The target is DNA ligase, possibly just one domain of it: MNRDLAYALIERRRRQILVHSILYYKLDRPLIADHVYDKWAQELIRLQTDYPDIAAHVGYHDEAFQSFTSSTGFDLPLDDPAANRVARDLLTYSERTTK

The starting antibody Fv, numbered sequentially along each chain: VH: QVQLVQSGAEVKKPGSSVKVSCKASGGTGDDSAISWVRQAPGQGLEWMGWILDFFLFKNYAQKFQGRVIITADESSNTAYMELNSLKSEDTAVYYCAKRDSSDSDSDYFDFRSPLAIWGQGTMVTVSS VL: DIVLTQTPLSLPVSLGDQASISCRSSQSLLDDDEGNQPHWYLQKPGQSPKLLIYKASNRASGVPDRFSGSGSGTDFTLKISRVEAEDLGVYFCSQIDISGSDTFGAGTKLELK

Backbone model:
């Protein structure tokens, strides 16, 4: 895999997983199926294992995601203000589309 | 620098479906929504929906709810709009568009920003 | 639902004229910031819409200063100080709600007399 692509995909998966972990663990309002989350989590774990030098220097919660080895987001930084804003905006739009 | 390139014109029979593609080029980490807008001949612009594939989320205009399916393919940076049960009044140019998001970290949903980047349009003709 | 009413629907001009196009919203576009203010697009024949003015009064990159936007509340105006041939086309105003739903006015066709 191209190293620039690996960097971009690791960052993308971290941002995706953090937002959906907040939805699931903090807000108790999951918006994606468990198997989708699990697939992303396993992909991120594989990428970080295959590219540990990139994973250490992504610049998005590098320390927190180093210990992300079990496909569970409970121990991630669920108080991140930007990620919480995204999670709450997704809930707002979800409520408008389901009504 | 971001460009949106759409699939070519289509001619469809009433009752069939059409699937229009919109490929984004020029960037990685595309974190803003792709919106779909159509324009019937001689008419105005009509919003259909958007997809924020970054978080697997989408929203449809009420008029098209149940007939439109908006999807995306992460590996190809391509979004799709499928319109089912076509009628002659669905004859239109279909556009994809993006907002110009200059704030990188958390402005996935800054819908106060205008649609700055437009695809070239895809003519869909529903012939009776 | 928000309705944007543009007037006039057709605006015949001579080159060099001043032109003025109105956009009126069925709901106030005031909010605690500029986020609900309308945008203006120009669509030339056979082309995609192009952003002209955003958030009521701000010119998009590359837009000449003969274009200006103004207004507040429910009433907004686009002005062209001296119409040039490249300005001919259909002008749309738009509003975006917090959920990302775009509403467009019906358009104003700027055309030669």
């Amino acid at each position: 895999m191209n190293r620039d692509l690996a960097y971009a995909l690791i960052e993308r998966r971290r941002r995706q997983i953090l937002v959906h972990s907040i939805l699931y663990y903090k807000l108790d309002r999951p918006l994606i199926a468990d198997h989708v989350y699990d697939k992303w989590a396993q992909e991120l774990i594989r990428l970080q294992t295959d590219y540990p030098d990139i994973a250490a220097h992504v610049g998005y919660h590098d320390e927190a995601f180093q210990s992300f080895t079990s496909s569970t987001g409970f121990d991630l930084p669920l108080d991140d203000p930007a990620a919480n804003r995204v999670a709450r905006d997704l809930l707002t739009y979800s409520e408008r589309t389901t009504k | 620098q971001v460009q949106l390139v759409q699939s070519g014109a289509e001619v469809k029979k009433p009752g069939s479906s059409v699937k229009v593609s919109c490929k984004a080029s020029g960037g990685t980490g595309d974190d803003s929504a792709i919106s779909w807008v159509r324009q019937a001949p001689g008419q105005g612009l009509e919003w259909m929906g958007w997809i924020l594939d970054f978080f697997l989320f989408k929203n449809y205009a009420q008029k098209f709810q149940g007939r439109v399916i908006i999807t995306a393919d992460e590996s190809s940076n391509t979004a799709y709009m499928e319109l089912n049960s076509l009628k002659s009044e669905d004859t239109a140019v279909y556009y994809c568009a993006k907002r110009d998001s200059s704030d990188s970290d958390s402005d996935y949903f800054d819908f106060r920003s205008p649609l700055a980047i437009w695809g070239q349009g895809t003519m869909v003709t529903v012939s009776s | 639902d928000i309705v944007l009413t543009q007037t006039p629907l057709s605006l015949p001009v001579s080159l060099g004229d001043q032109a003025s196009i109105s956009c009126r919203s069925s709901q106030s576009l005031l909010d605690d910031d500029e986020g609900n203010q309308p945008h203006w697009y120009l669509q030339k024949p056979g082309q995609s819409p192009k952003l002209l003015i955003y958030k009521a009064s701000n010119r998009a990159s590359g837009v000449p200063d003969r274009f200006s936007g103004s207004g507040s509340g429910t009433d907004f105006t686009l002005k062209i100080s001296r119409v040039e041939a490249e300005d001919l086309g259909v002008y749309f105003c738009s509003q975006i709600d917090i959920s990302g739903s775009d509403t467009f006015g019906a358009g104003t066709k700027l055309e030669l007399k």

All structures and binding effects described here come from a prediction model, not from experiments.

## Variant 1: serine in CDR-H2

Heavy-chain Phe55 rests on the target's Gln16, Val19, Val86 and Leu90, and its backbone hydrogen-bonds to His20. Heavy-chain Asp107 pairs with target Arg85, and light-chain Ser99 touches target Tyr93. What follows from heavy-chain F55S and D107E with light-chain S99W?

Prediction: The swaps weaken binding, and the starting design remains the incumbent, the best so far. The model cannot place this variant reliably, so its contacts are unknown. Stripping a ring from a hydrophobic patch is one plausible cause.

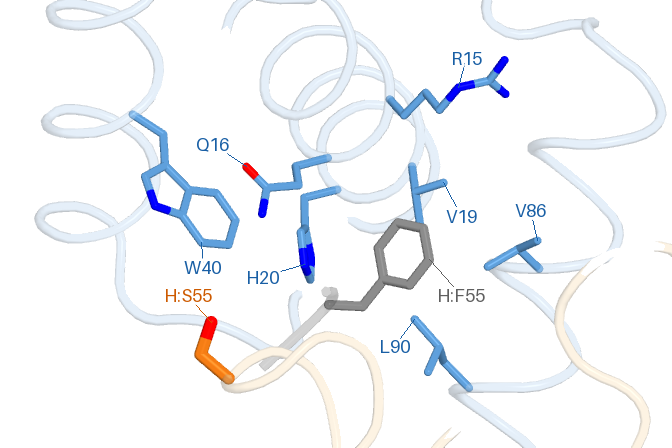
Heavy-chain F55S, laid onto the earlier pose near target Val19, His20 and Leu90, with the old side chain gray, the new one orange and target residues blue. Here and below, any dashes link polar atoms that lie close in one sampled model; the description keeps to bonds found in a majority of the models.

## Variant 2: a CDR-L3 glycine

Light-chain Gly100 has no lasting contact with the target. What does G100S do?

Prediction: Binding strengthens, and G100S joins the incumbent. Ser100 only grazes target Arg96, but the pose shifts. Heavy-chain Asn59 now meets target Tyr93 and hydrogen-bonds to Arg96, and heavy-chain Phe57 reaches target Leu31. Heavy-chain Asp105 and Asp107 lose their salt bridges. Serine is less flexible than glycine, so it may act through loop shape.

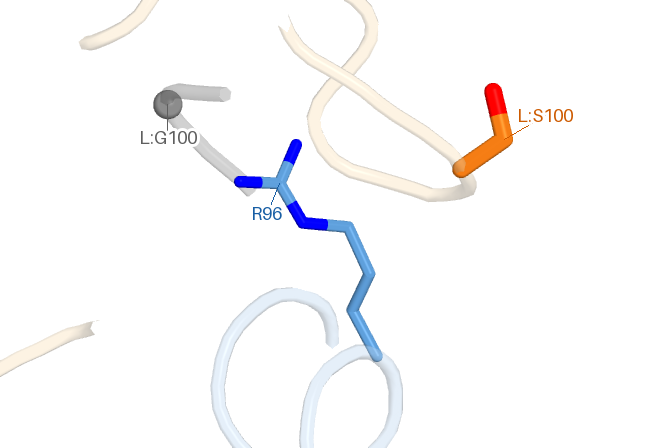
Light-chain G100S beside target Arg96, with the old binder laid onto the new pose.

## Variant 3: tyrosine in CDR-L3

Light-chain Ser101 brushes target Arg96. How does the much larger side chain of S101Y fare?

Prediction: This swap weakens binding sharply. Tyr101 finds no stable partner. Heavy-chain Tyr108 gains target Tyr60, but the newly acquired contacts of heavy-chain Asn59 and Phe57 vanish. The ring probably unsettles the pose while offering no packing of its own.

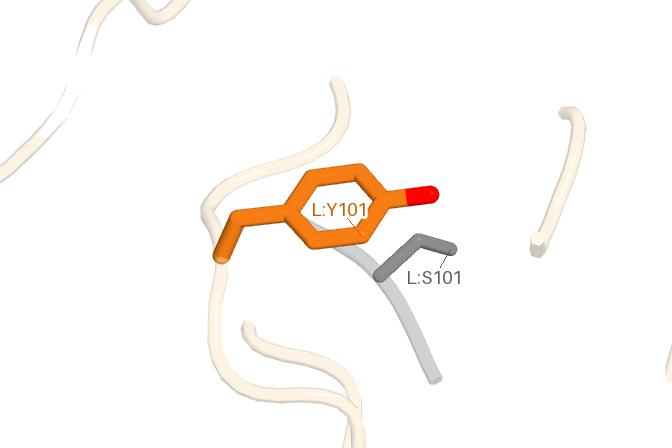
Light-chain S101Y, with the old binder laid onto the new pose and no target residue near enough to draw.

## Variant 4: methionine in CDR-L3

Light-chain Ser100 sits at the fringe of target Arg96. What happens with S100M?

Prediction: Binding weakens, so serine stays. Met100 does settle against target Tyr93, but heavy-chain Asn59 loses Tyr93 and Arg96, and heavy-chain Arg112 loses its salt bridge to target Asp89. The new hydrophobic contact seems to cost more than it earns.

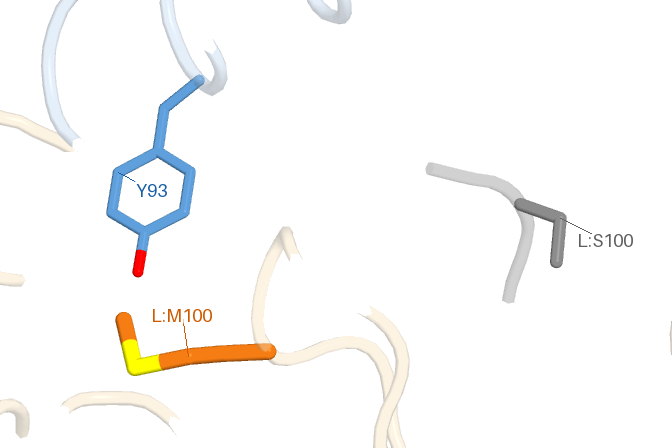
Light-chain S100M beside target Tyr93, with the old binder laid onto the new pose.

## Variant 5: swaps across three loops

Heavy-chain Phe55 covers the target's Val19 patch, heavy-chain Arg112 pairs with target Asp89, and light-chain Ile98 lies against target Asp89, Thr92 and Tyr93. What comes of heavy-chain F55M and R112V with light-chain I98T?

Prediction: Together they weaken binding and are dropped. Met55 keeps some packing but loses target Val86 and the bond to His20. Val112 cannot form a salt bridge, and Thr98 merely skims target Arg96. Each swap gives something up, so any could be responsible.

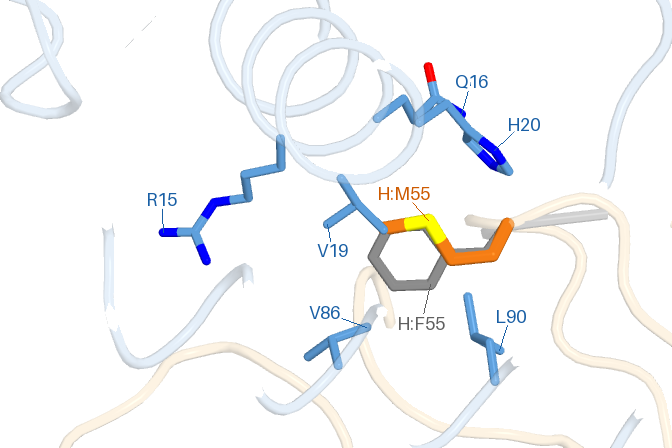
Heavy-chain F55M among target Gln16, Val19, His20, Val86 and Leu90.

## Variant 6: CDR-H3 and CDR-L3

Heavy-chain Asp107 lightly touches target Arg15 and Ala82, and heavy-chain Tyr108 leans on Ala82. Light-chain Asp97 makes a backbone hydrogen bond to target Arg96. How do heavy-chain D107G and Y108F with light-chain D97L compare?

Prediction: The combination weakens binding, leaving the incumbent unchanged. Phe108 nestles into a largely hydrophobic pocket of target Arg15, Val19, Tyr60, Ala82, Ala83 and Val86. However, Gly107 contributes little, and both Leu97 and heavy-chain Asn59 lack the earlier bonds to Arg96. Those losses may outweigh the packing.

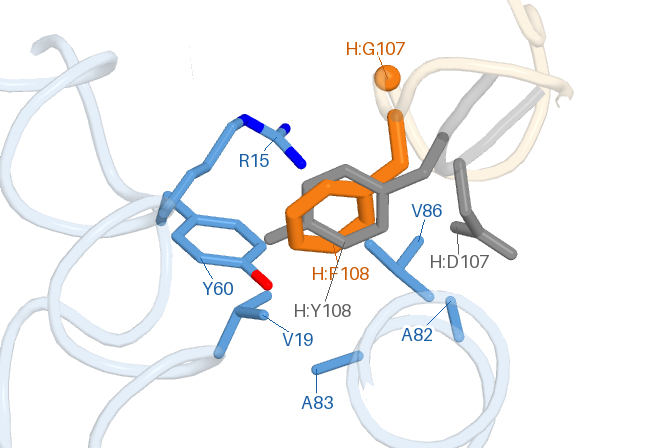
Heavy-chain Y108F and D107G near target Arg15, Val19, Tyr60 and Val86.

## Variant 7: around target Asp89

Heavy-chain Phe111 spans target Val86, Asp89, Leu90 and Tyr93, while heavy-chain Arg112 pairs with Asp89. Light-chain Ser101 brushes target Arg96. What results from heavy-chain F111I and R112L with light-chain S101Y?

Prediction: Binding weakens by a wide margin. Ile111 retains only Asp89 and Tyr93, and neither Leu112 nor Tyr101 holds a contact. S101Y was very costly alone, so this says little about the heavy-chain swaps.

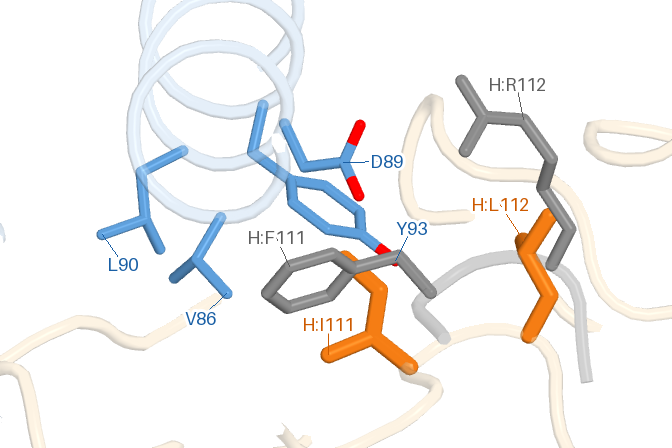
Heavy-chain F111I and R112L facing target Val86, Asp89, Leu90 and Tyr93.

## Variant 8: a hydroxyl and two serines

Heavy-chain Tyr108 leans on target Ala82. Light-chain Ser99 grazes target Thr92 and Arg96, and Ser101 grazes Arg96. What is the effect of heavy-chain Y108F with light-chain S99G and S101D?

Prediction: These swaps strengthen binding, and all three enter the incumbent. Phe108 fills the same pocket as in variant 6, plausibly because there is no hydroxyl to bury. Gly99 takes over from light-chain Asp97 in bonding to Arg96 through its backbone, while Asp101 has no firm contact here. The pocket is an appealing explanation, though Y108F is never tested alone.

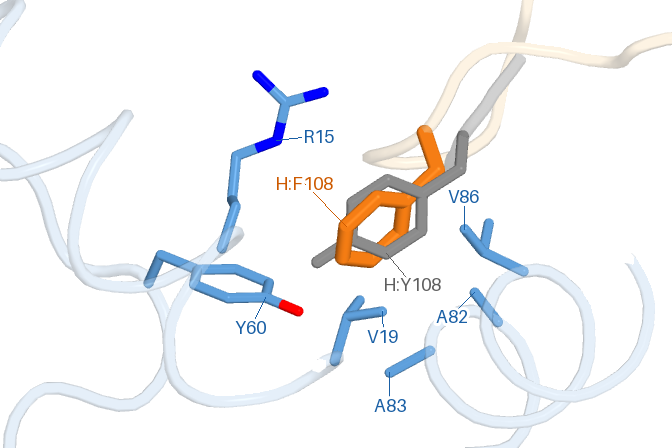
Heavy-chain Y108F among target Arg15, Val19, Tyr60, Ala82, Ala83 and Val86.

## Variant 9: all three heavy-chain loops

Heavy-chain Asp31 forms a salt bridge with target Arg15, heavy-chain Lys58 has no regular partner, and heavy-chain Phe108 occupies the pocket. What about D31S, K58F and F108L?

Prediction: The trio weakens binding greatly and is discarded. Ser31 and Phe58 make no persistent contact, and Leu108 reaches only Arg15. The vacated pocket and the missing charge pair are both likely contributors.

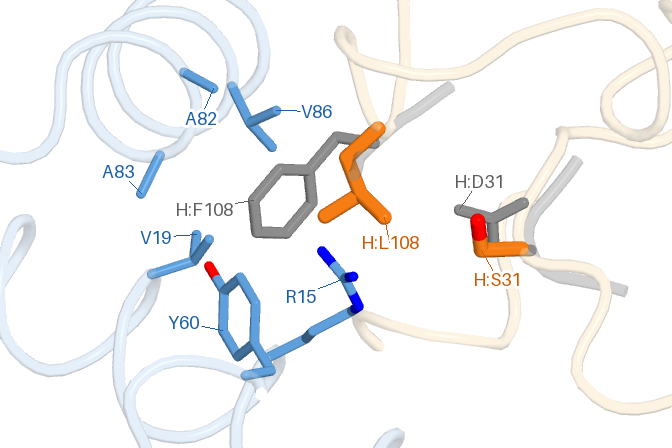
Heavy-chain F108L and D31S near target Arg15, Val19, Tyr60 and Val86.

## Variant 10: moving aromatic rings

On the heavy chain, Phe54 lies along target Arg12, Arg15 and Gln16. Asp107 touches target Tyr60 and bonds to Arg15 through its backbone, and Phe111 covers target Asp89, Leu90 and Tyr93. Where do F54L, D107Y and F111L lead?

Prediction: They strengthen binding and are carried forward. Leu54 preserves the old ring's contacts, including a backbone bond to Gln16, while Leu111 keeps only Tyr93. Tyr107 retains the Arg15 bond, presses against target Glu11, Arg15 and Tyr60, and hydrogen-bonds to the backbone of Gly59. Heavy-chain Asp31 also gains target Arg12. Tyrosine's reach may drive the improvement, but the swaps cannot be separated.

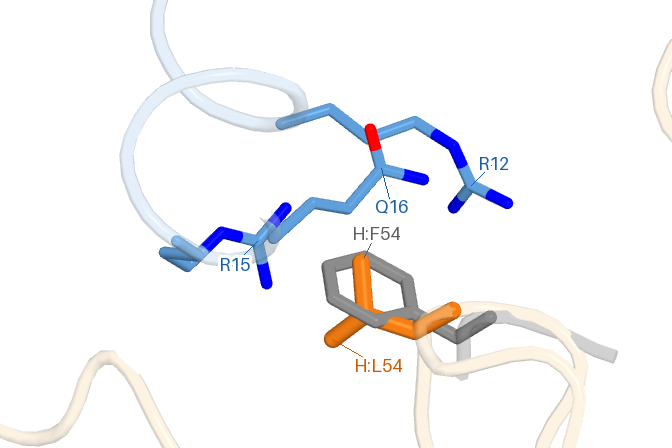
Heavy-chain F54L against target Arg12, Arg15 and Gln16.

## Variant 11: an acid beside arginines

Heavy-chain Leu54 lies against target Arg12, Arg15 and Gln16. How does the negative charge of L54D play out?

Prediction: Binding weakens, so leucine stays. Asp54 forms salt bridges with Arg12 and Arg15, but heavy-chain Asp31 loses its own to the same residues. The charge pairing apparently just changes hands, at the cost of the packing that leucine or phenylalanine provides.

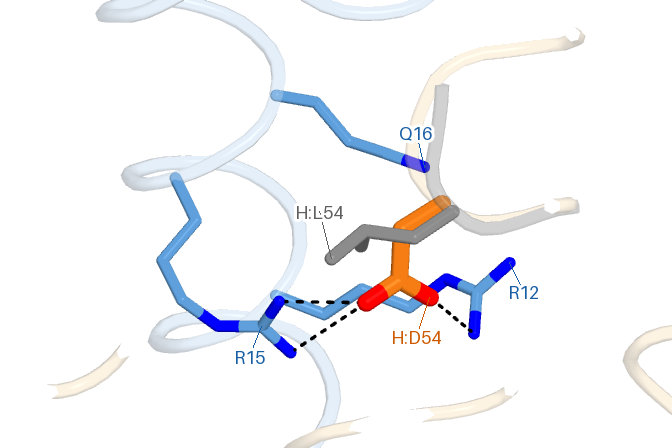
Heavy-chain L54D beside target Arg12, Arg15 and Gln16.

## Variant 12: the pocket and CDR-L3

Heavy-chain Phe108 sits in the pocket. Light-chain Gly99 bonds to target Arg96, and light-chain Ser100 skims target Tyr93 and Arg96. What do heavy-chain F108L and light-chain G99D and S100T bring?

Prediction: A steep weakening of binding rules them out. Thr100 picks up the backbone bond to Arg96 that Asp99 lacks, but heavy-chain Asn59 loses its Arg96 bond. Leu108 hardly reaches even target Arg15, again suggesting that leucine cannot fill this pocket.

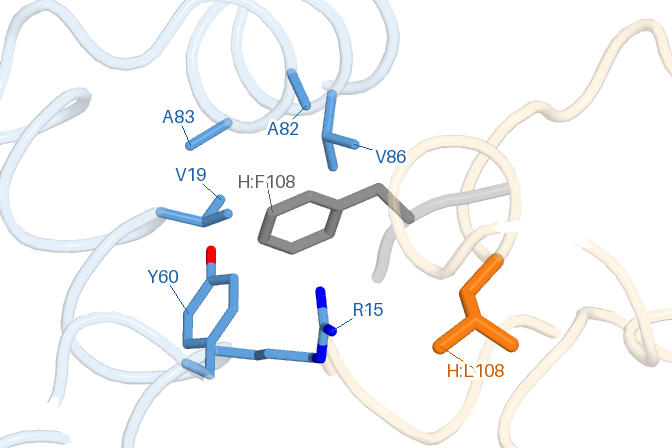
Heavy-chain F108L near target Arg15, Val19, Tyr60, Ala82, Ala83 and Val86.

## Variant 13: histidine in CDR-H2

Heavy-chain Phe55 contacts target Gln16, Val19, His20, Val86 and Leu90. Heavy-chain Ser106 has no settled contact, and heavy-chain Phe109 now only brushes Val86. How does the design respond to F55H, S106P and F109V?

Prediction: The set strengthens binding and becomes the incumbent. His55 stays against Val19, His20 and Leu90, and its side chain now supplies the hydrogen bond to His20. Pro106 and Val109 make no lasting contact, and packing on target Leu31 and Ile32 is lost. A polar ring may suit position 55, or proline may steady CDR-H3, but the contacts do not settle it.

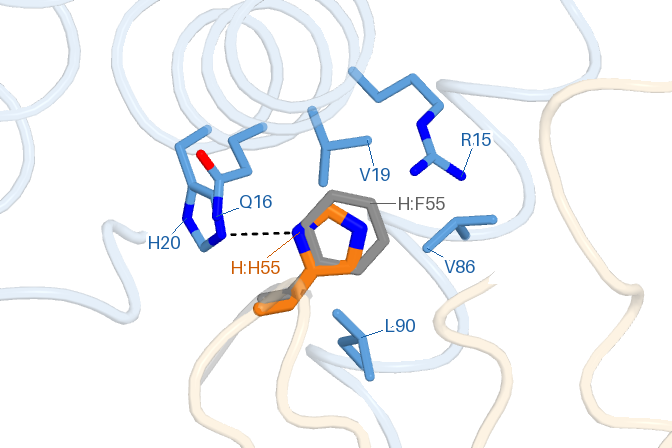
Heavy-chain F55H among target Gln16, Val19, His20, Val86 and Leu90.

## Variant 14: tryptophan in CDR-L1

Light-chain Asp33 hydrogen-bonds to target Arg85 through its backbone. Does the side chain matter, as tested by D33W?

Prediction: This single swap weakens binding substantially and is not kept. Trp33 comes away from the target, although light-chain Glu34 gains a salt bridge to Arg85. Heavy-chain Tyr107 also loses its bond to target Arg15 and its packing on Tyr60. The bulky ring likely disturbs how the whole antibody sits.

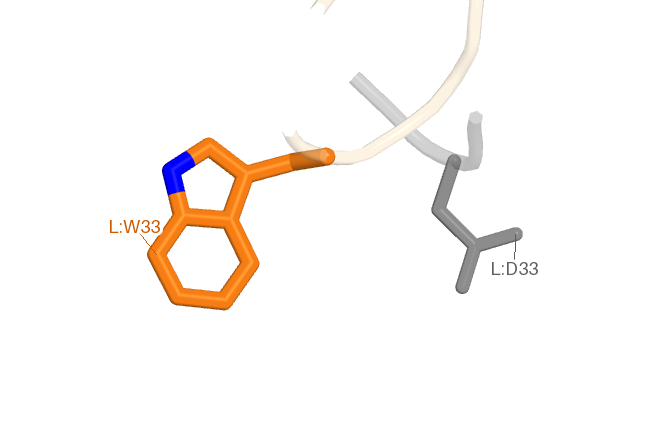
Light-chain D33W, with the old binder laid onto the new pose and no target residue within drawing range.

## Variant 15: branched side chains in CDR-H3

Heavy-chain Tyr107 engages target Glu11, Arg15, Gly59 and Tyr60, and heavy-chain Phe108 fills the pocket. Light-chain Asp102 grazes target Tyr93. What happens with heavy-chain Y107V and F108I plus light-chain D102R?

Prediction: Binding weakens markedly, and the incumbent stands. Val107 only skims target Arg85, Ile108 loses the pocket entirely, and Arg102 still just grazes Tyr93. The shorter, branched side chains probably cannot reach the surfaces the rings covered.

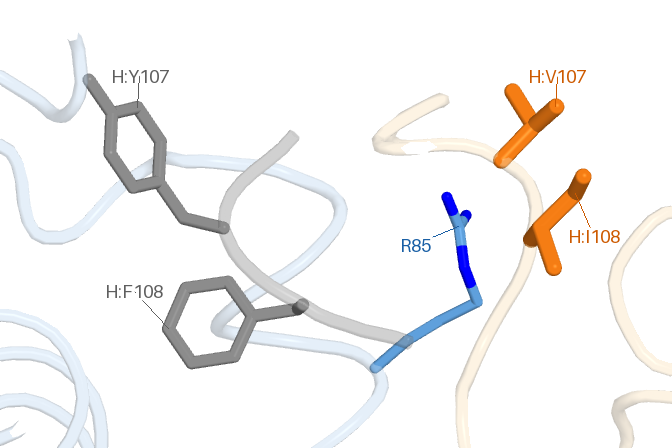
Heavy-chain Y107V and F108I with target Arg85, the old binder laid onto the new pose.

## The final design

Variant 13 is the best overall, predicted to bind far more strongly than the start, with a confidently modelled interface. It carries heavy-chain F54L, F55H, S106P, D107Y, Y108F, F109V and F111L, and light-chain S99G, G100S and S101D.

Its sequence is: VH: QVQLVQSGAEVKKPGSSVKVSCKASGGTGDDSAISWVRQAPGQGLEWMGWILDLHLFKNYAQKFQGRVIITADESSNTAYMELNSLKSEDTAVYYCAKRDSSDSDPYFVDLRSPLAIWGQGTMVTVSS VL: DIVLTQTPLSLPVSLGDQASISCRSSQSLLDDDEGNQPHWYLQKPGQSPKLLIYKASNRASGVPDRFSGSGSGTDFTLKISRVEAEDLGVYFCSQIDIGSDDTFGAGTKLELK

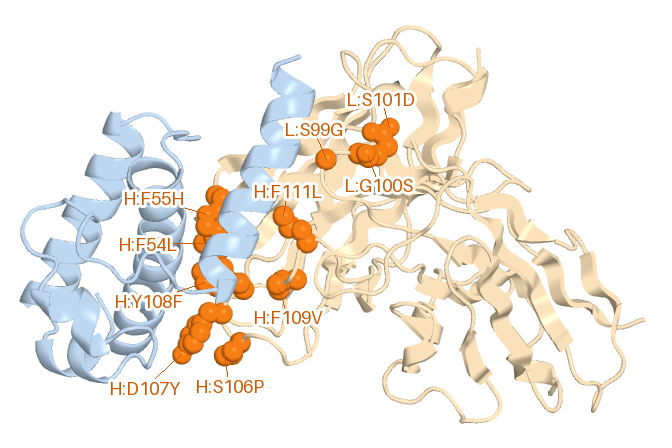
The final complex, with the target pale blue, the binder pale orange and side chains that differ from the start as orange spheres.

## What this target wants

The predictions favor phenylalanine at heavy-chain 108, in the target pocket lined by Val19, Tyr60 and Val86, with tyrosine at 107 reaching toward Glu11 and Gly59. In CDR-H2, they favor a hydrophobic residue at 54 and a ring at 55 that can hydrogen-bond to target His20. Except for the test of aspartate at 54, this evidence comes from combined swaps.

Target Tyr93 is another anchor, met by heavy-chain Trp50, Phe57 and Asn59 and light-chain Ile98. Around these patches, the final model pairs opposite charges: heavy-chain Asp31 with target Arg12 and Arg15, heavy-chain Arg112 with target Asp89, and light-chain Asp101 with target Arg96. Small residues are favored at light-chain 99 to 101, particularly serine at 100.

The predictions argue against bulky side chains at light-chain 33, 100 and 101, against leucine or isoleucine at heavy-chain 108, and against adding an acid where a neighbor already pairs with the target's arginines.